An exposed β-strand edge beside a helix poses a mixed chemical problem: the strand offers backbone hydrogen bonds, while the neighboring surface sets small hydrophobic side chains among charged ones that are costly to take out of water. Such is the site on our target, an Asp23/Gls24 family envelope stress response protein from Microbacterium.

Target sequence: MSTPLTSTGLSPIVRGVAGVTDAYSPRPALTQVADMATAALRGAAVPPPEVVVETAGDVVSVSTRIAVDRAASAADVARGVADALLDQLPDGATVSVDVGRIS

Starting minibinder, 91 residues: SEEAFDRAIKLIDRLQEEVSEEGIEFRFKFIFRSDKRGRPRAIGVTIRVDEFDEEIRRLLRPLVERLKKKFGRVRVEEEEGGRLSLRIEAA

Predicted complex (target, then binder):
């Protein structure tokens, strides 16, 4: 059994990493509004994806945005997220982790 | 490479510690790929500083110069609204 390479399948993996306090869509807010409006015109109600999977040819790229505990290292938590996601991905995939809410 | 990743982590931890004391907010974007042993290896780090002005830019200048000396590929880009973006790329 494999984890679906979609926001629904990957989001729980991201949220389960130690130090992650929340997950958000990596897309800009205006892009998210446009995507939601387009989906509504097609009759689909889809929440903004917390994990975006893109495939260009043979290369799989996964992006997410996370909030990190103020006491935790942003780099260490981001590496933990990448480790968990890469376990689900084919060799050669890339993972982009955008860390917000460091204060 | 592995050394670039370790250096990026150390510098990011130091920057986060220093700028938190000054009230400056950093946003980080890390890009990873699996190495031959299956471990995540950082191949890019972007650091963005939002809502800063000339005073904050002056405070950050010594740190940016240290980053440029430590890493071979550091790009400094000023985005719309006076935001600063630092990109560190591991070979």
């Amino acid at each position: 059994m494999s984890t679906p390479l979609t926001s629904t399948g990957l989001s729980p993996i991201v949220r389960g990493v130690a130090g992650v306090t929340d997950a958000y869509s990596p897309r800009p807010a205006l892009t998210q509004v446009a995507d939601m409006a387009t989906a509504a015109l097609r009759g689909a109600a889809v929440p903004p994806p917390e994990v975006v999977v893109e495939t260009a040819g043979d290369v799989v790229s996964v992006s997410t945005r996370i909030a990190v505990d103020r006491a935790a290292s942003a780099a260490d938590v981001a590496r933990g997220v990448a480790d968990a996601l890469l376990d689900q991905l084919p060799d050669g995939a890339t993972v982009s982790v955008d860390v917000g809410r460091i204060s | 490479s592995e050394e670039a990743f370790d250096r990026a982590i150390k510098l990011i931890d130091r920057l986060q510690e220093e700028v938190s004391e000054e009230g400056i907010e950093f946003r980080f974007k890390f890009i990873f790929r699996s190495d031959k042993r299956g471990r995540p290896r950082a191949i890019g780090v972007t650091i963005r500083v939002d809502e800063f002005d000339e005073e904050i830019r002056r405070l950050l200048r010594p740190l940016v110069e240290r980053l440029k000396k430590k890493f071979g590929r550091v790009r400094v880009e000023e985005e719309e609204g006076g935001r600063l973006s630092l990109r560190i790329e591991a070979a």

All structures and effects on binding here are computational predictions and have not been measured experimentally.

Initially, the binder's first strand pairs with the target's, with binder F28, F30 and F32 making backbone hydrogen bonds to target V99, V97 and V95, respectively. The rings of F30 and F32 also lie against the target helix. Each candidate changes binder residues in the best design so far and is compared with that design.

The first candidate, F32M/S34L/R48K, is expected to reduce affinity. M32 keeps its backbone bond but trades target A78 and R79 for L86, which L34 also touches. On the second strand, K48 lacks the arginine's salt bridge to target D98. Losing the ring is a plausible cause, though no change is isolated, and the starting design stays.

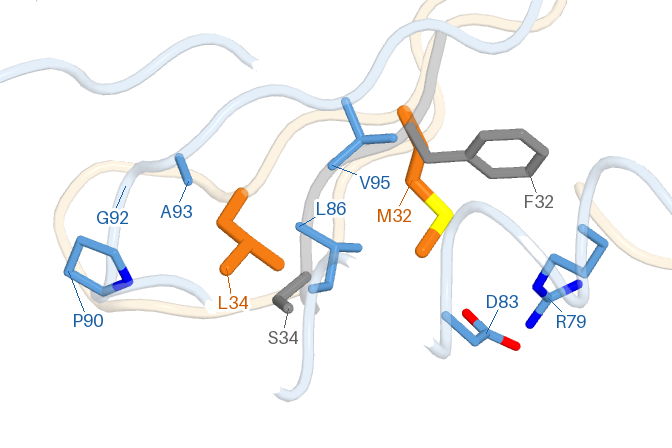
F32M and S34L near target R79, L86 and A93, with old side chains gray, new ones orange and target residues blue. These views use one predicted model apiece and draw its polar contacts as dashes; the description keeps to bonds found in a majority of the models.

For D13Y/R33E/P40D, the predicted effect is strongly negative. Originally, binder D13 hydrogen-bonds to target S73, R33 rests on target T94, and P40 lies against target R79 and D83. The candidate cannot be placed reliably, so repulsion between the new D40 and target D83 is only one possible cause.

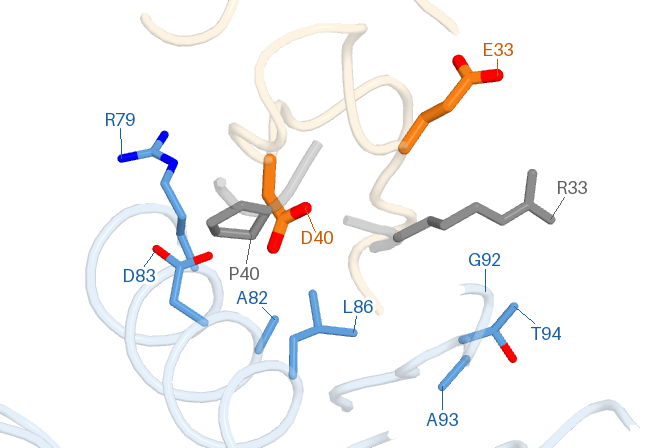
P40D and R33E with target R79, D83 and T94.

I9R/R27E is expected to leave affinity about the same. On the first helix, R9 keeps the contact with target A75 and adds a salt bridge to D76, while E27 removes a positive charge near target R65. Exposed charges are well screened by water, which may explain the lack of benefit. Neither change is kept.

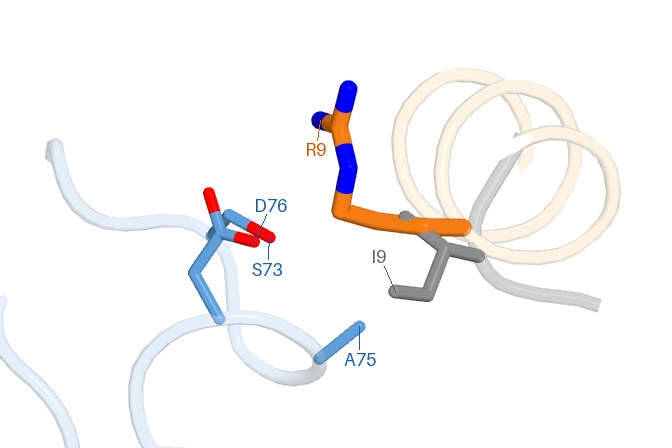
I9R beside target S73, A75 and D76.

The predicted effect of I9R/S20L is also neutral. R9 again pairs with target D76, and L20 reaches target I102 where serine had no lasting partner. Binder R48 loses its bridge to target D98, perhaps offsetting these gains.

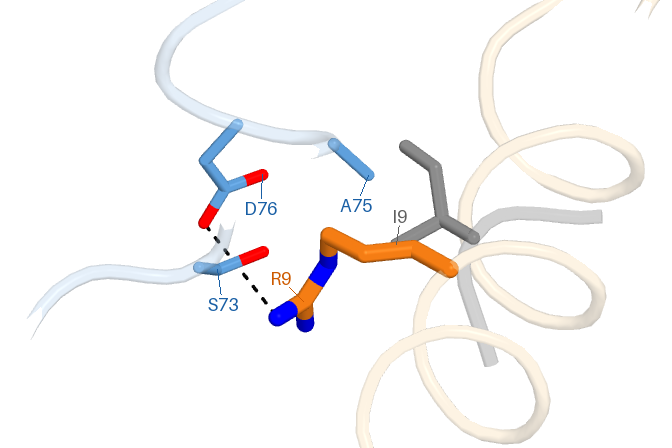
I9R in this candidate, with target S73, A75 and D76.

E25H/K29L/F32M is expected to hurt badly, and its binding position is uncertain. Binder E25, in a loop, and K29, on the first strand, only graze the target beforehand, whereas F32 is well packed. Suspicion falls on the missing ring, although F32M is not tested alone.

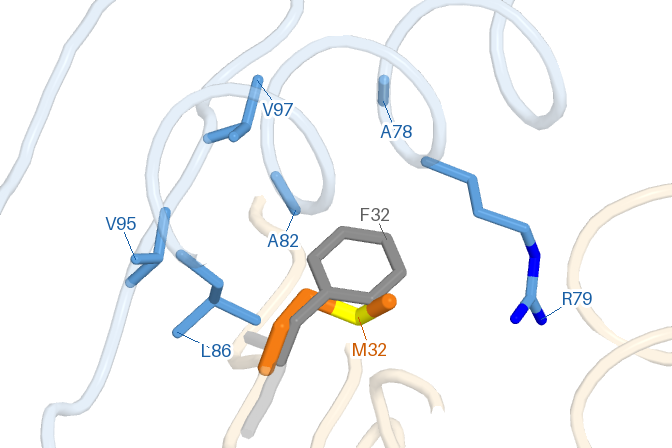
F32M among target A78, R79, A82 and L86.

With E25R/R27E/I31V, predicted affinity hardly moves. E27 turns a repulsion from target R65 into a salt bridge, but R25 approaches the like charge of target R101, and binder R48 lets go of target D98. V31 skims the target strand as isoleucine did. The electrostatic effects may cancel, and the starting design remains.

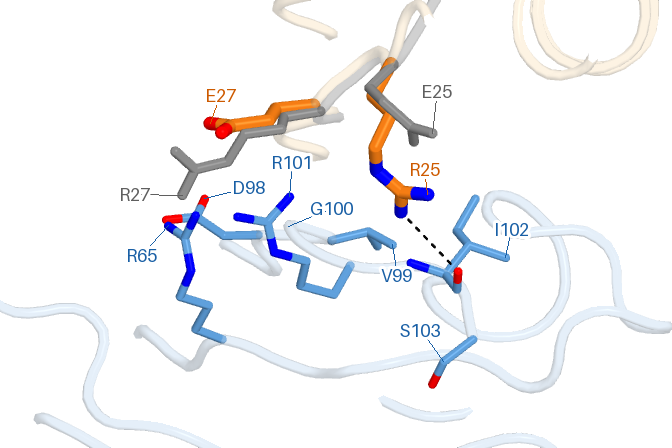
R27E and E25R near target R65, D98 and R101.

D13L/Q16M/F32Y is expected to reduce affinity. Leucine cannot reproduce the side-chain hydrogen bond from binder D13 to target S73, and tyrosine adds a hydroxyl to a ring lying against target A78 and A82. Binder Q16 has no stable contact to lose. Without a dependable model of the complex, the cause stays open.

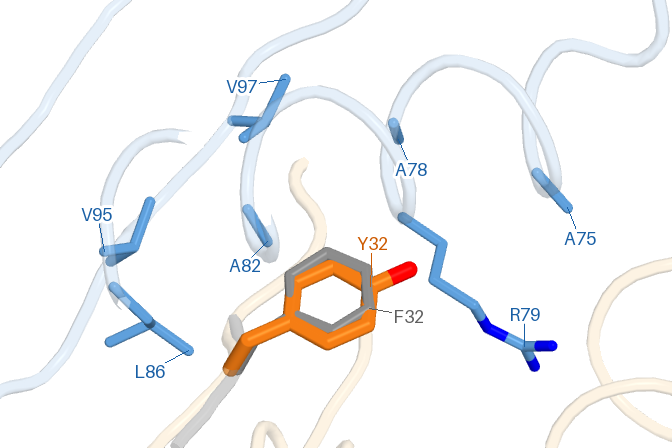
F32Y with target A78, R79, A82 and V97.

I9S/I31T/S34R is expected neither to help nor to hurt. Where S34 only brushed the target, R34 forms salt bridges with target D83 and D87 and lies along L86. T31 adds a hydrogen bond to target S96. Reduced packing on target A75 and loss of the bridge to D98 may balance these additions.

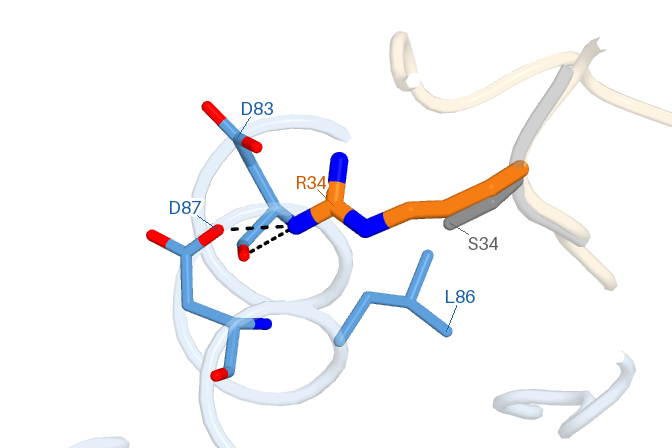
S34R beside target D83, L86 and D87.

For I9R/S34R/K69G, the prediction is again little change. R9 pairs with target D76 and R34 with target D83 and D87, while the bridge to target D98 disappears. Binder position 69, in the second helix, has no regular partner before or after. Extra salt bridges evidently need not improve predicted affinity, and these changes are set aside.

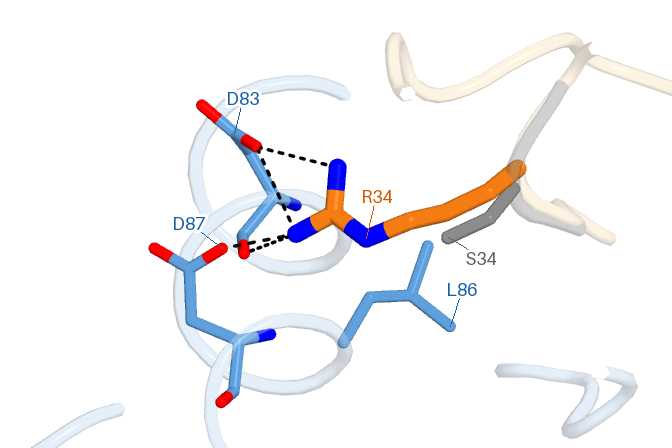
S34R in this candidate, with target D83, L86 and D87.

D13E/F28Y/R33I/S34M has a strongly negative predicted effect. It lengthens the side chain that bonds to target S73, adds a hydroxyl to the residue paired with target V99, replaces the arginine on target T94, and enlarges a residue near target L86. No trustworthy arrangement emerges to show which matters.

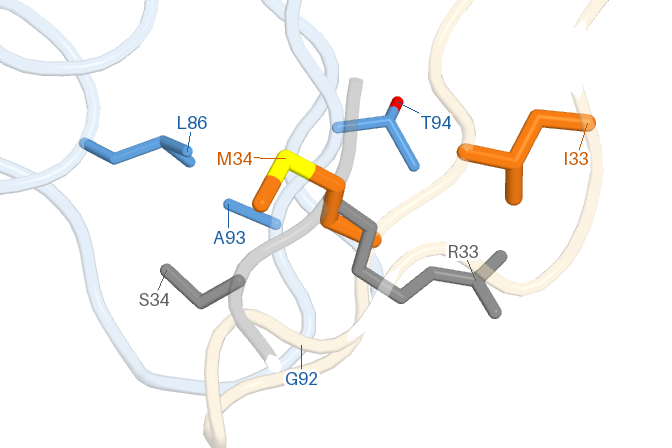
S34M and R33I laid onto the earlier design's pose, near target L86, A93 and T94.

I31Q/F32V/S34L is expected to reduce affinity sharply. Binder I31 and S34 are marginal contacts, while F32 covers target A78, R79 and A82. Valine is plausibly too short for that job, though the new complex is too uncertain to confirm it.

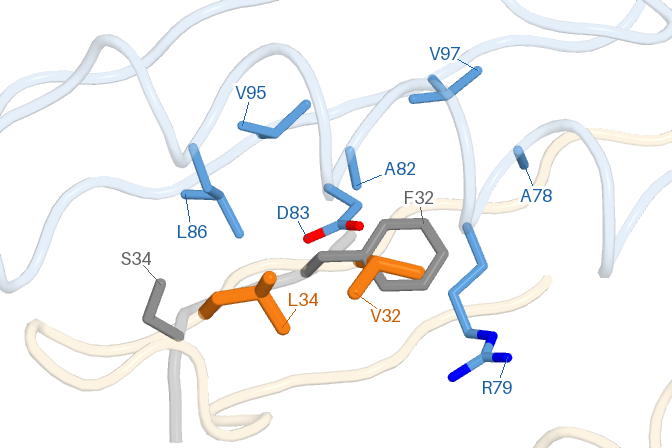
F32V and S34L laid onto the earlier design's pose, near target A78, A82 and L86.

Q16T/K29M is expected to hurt. M29 settles against target D98, which lysine touched only lightly, and binder position 16 has no persistent contact either way. Removing a positive charge near an aspartate may cost something, but the contacts offer no clear explanation.

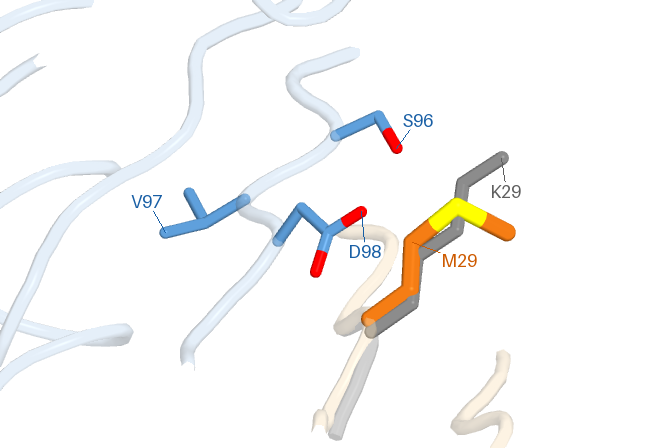
K29M opposite target S96, V97 and D98.

The predicted effect of F5Q/F32D/R33M is severely negative, and the starting design still stands. Binder F5 has no stable contact and R33 touches target T94, but F32D puts a carboxylate where a ring met a largely nonpolar patch. Burying that charge would probably be costly, although no reliable bound structure is available.

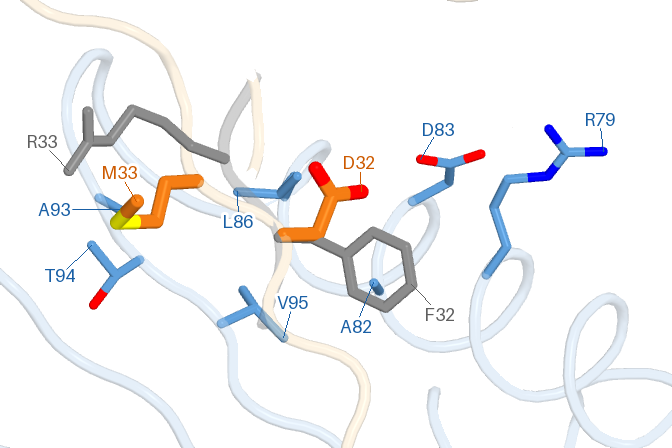
F32D and R33M with target R79, A82, D83 and T94.

F30I/S34R is expected to enhance affinity and becomes the best design so far. I30 retains the backbone bond to target V97 while giving up the ring's packing, and R34 engages target D83, L86 and D87. Elsewhere, binder Q16 bonds to the backbone of target A72 and A74, and binder F26 meets target I102. Since earlier S34R candidates were neutral, the strand-favoring isoleucine may let the binder seat better, but neither change is isolated.

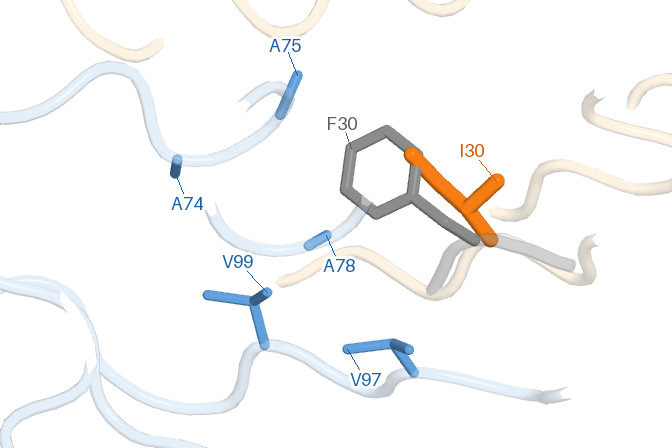
F30I among target A74, A75, A78, V97 and V99.

Added to that design, R27E/F28I/F32W is expected to help and is carried forward. I28 releases target A74 and A75 but holds V99. W32 preserves aromatic packing on target A78, R79 and A82, while losing V97. E27 still touches target G100, now near the like charge of D98. Binder D6 gains a salt bridge to target R79, and binder I9 returns to target A75. Shifting bulk along the strand may improve the fit.

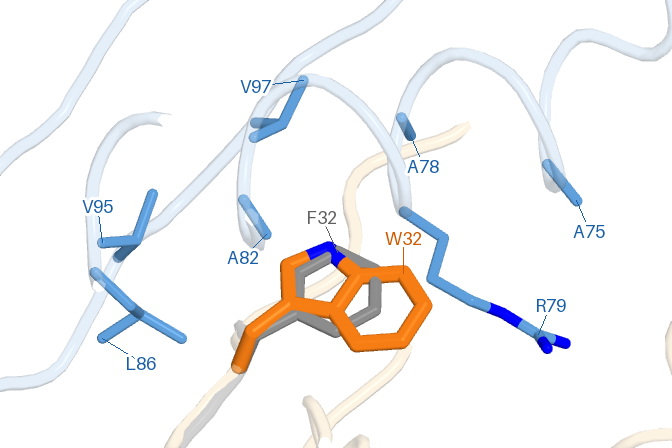
F32W with target A78, R79, A82 and L86.

For F5W/L15V/E51R/D53T, the predicted effect is positive, and the changes are kept. Binder positions 5 and 15 lie in the first helix, 51 and 53 in a loop, and none consistently touches the target before or after. Binder D6 even loses its bridge to target R79, and binder F26 its backbone bond to target I102. The contacts do not explain this gain; an effect on the binder's own fold is possible.

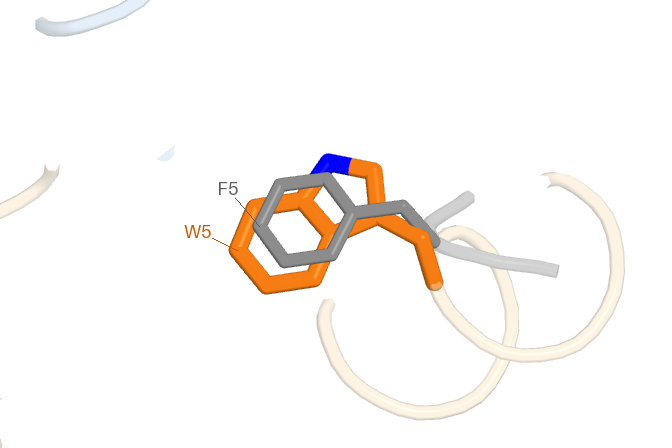
F5W, with no target residue close enough to be drawn.

This candidate is the best overall, with a confidently modeled interface and a large predicted improvement over the start.

Final sequence: SEEAWDRAIKLIDRVQEEVSEEGIEFEIKIIWRRDKRGRPRAIGVTIRVDRFTEEIRRLLRPLVERLKKKFGRVRVEEEEGGRLSLRIEAA

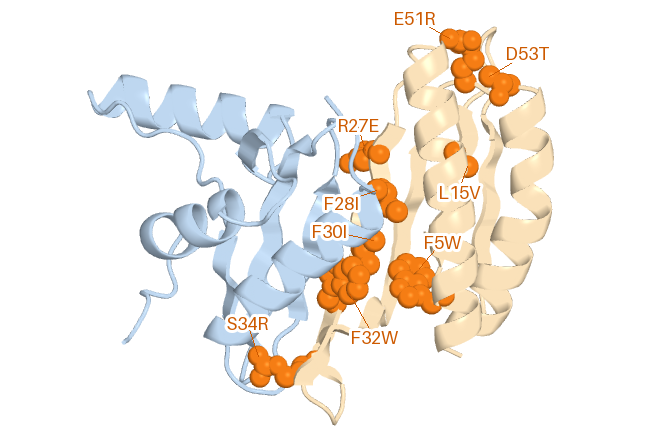
The whole final complex, with the target pale blue, the binder pale orange and side chains that differ from the start as orange spheres.

For this target, the predictions favor a binder strand whose positions 28, 30 and 32 pair with the backbone of target V99, V97 and V95. The preferred combination has isoleucine at 28 and 30 and a large aromatic, tryptophan, at 32, covering target A78, R79 and A82. Around that core, nonpolar binder residues I9, F26 and P40 rest on target A75, I102 and the R79/D83 pair, respectively, while polar binder D13 and Q16 hydrogen-bond to the target's A72 to A74 stretch. Binder E27 complements target R65. Binder R34 lies on target L86, though its salt bridges do not persist in the final model.

The predictions argue against methionine, valine, aspartate or tyrosine at binder position 32, and against replacing binder D13, K29 or R33, with the caution that all of these changes came in combinations. They also give little reason to collect surface salt bridges for their own sake, favoring designs that keep both the strand pairing and the aromatic contact with the target helix.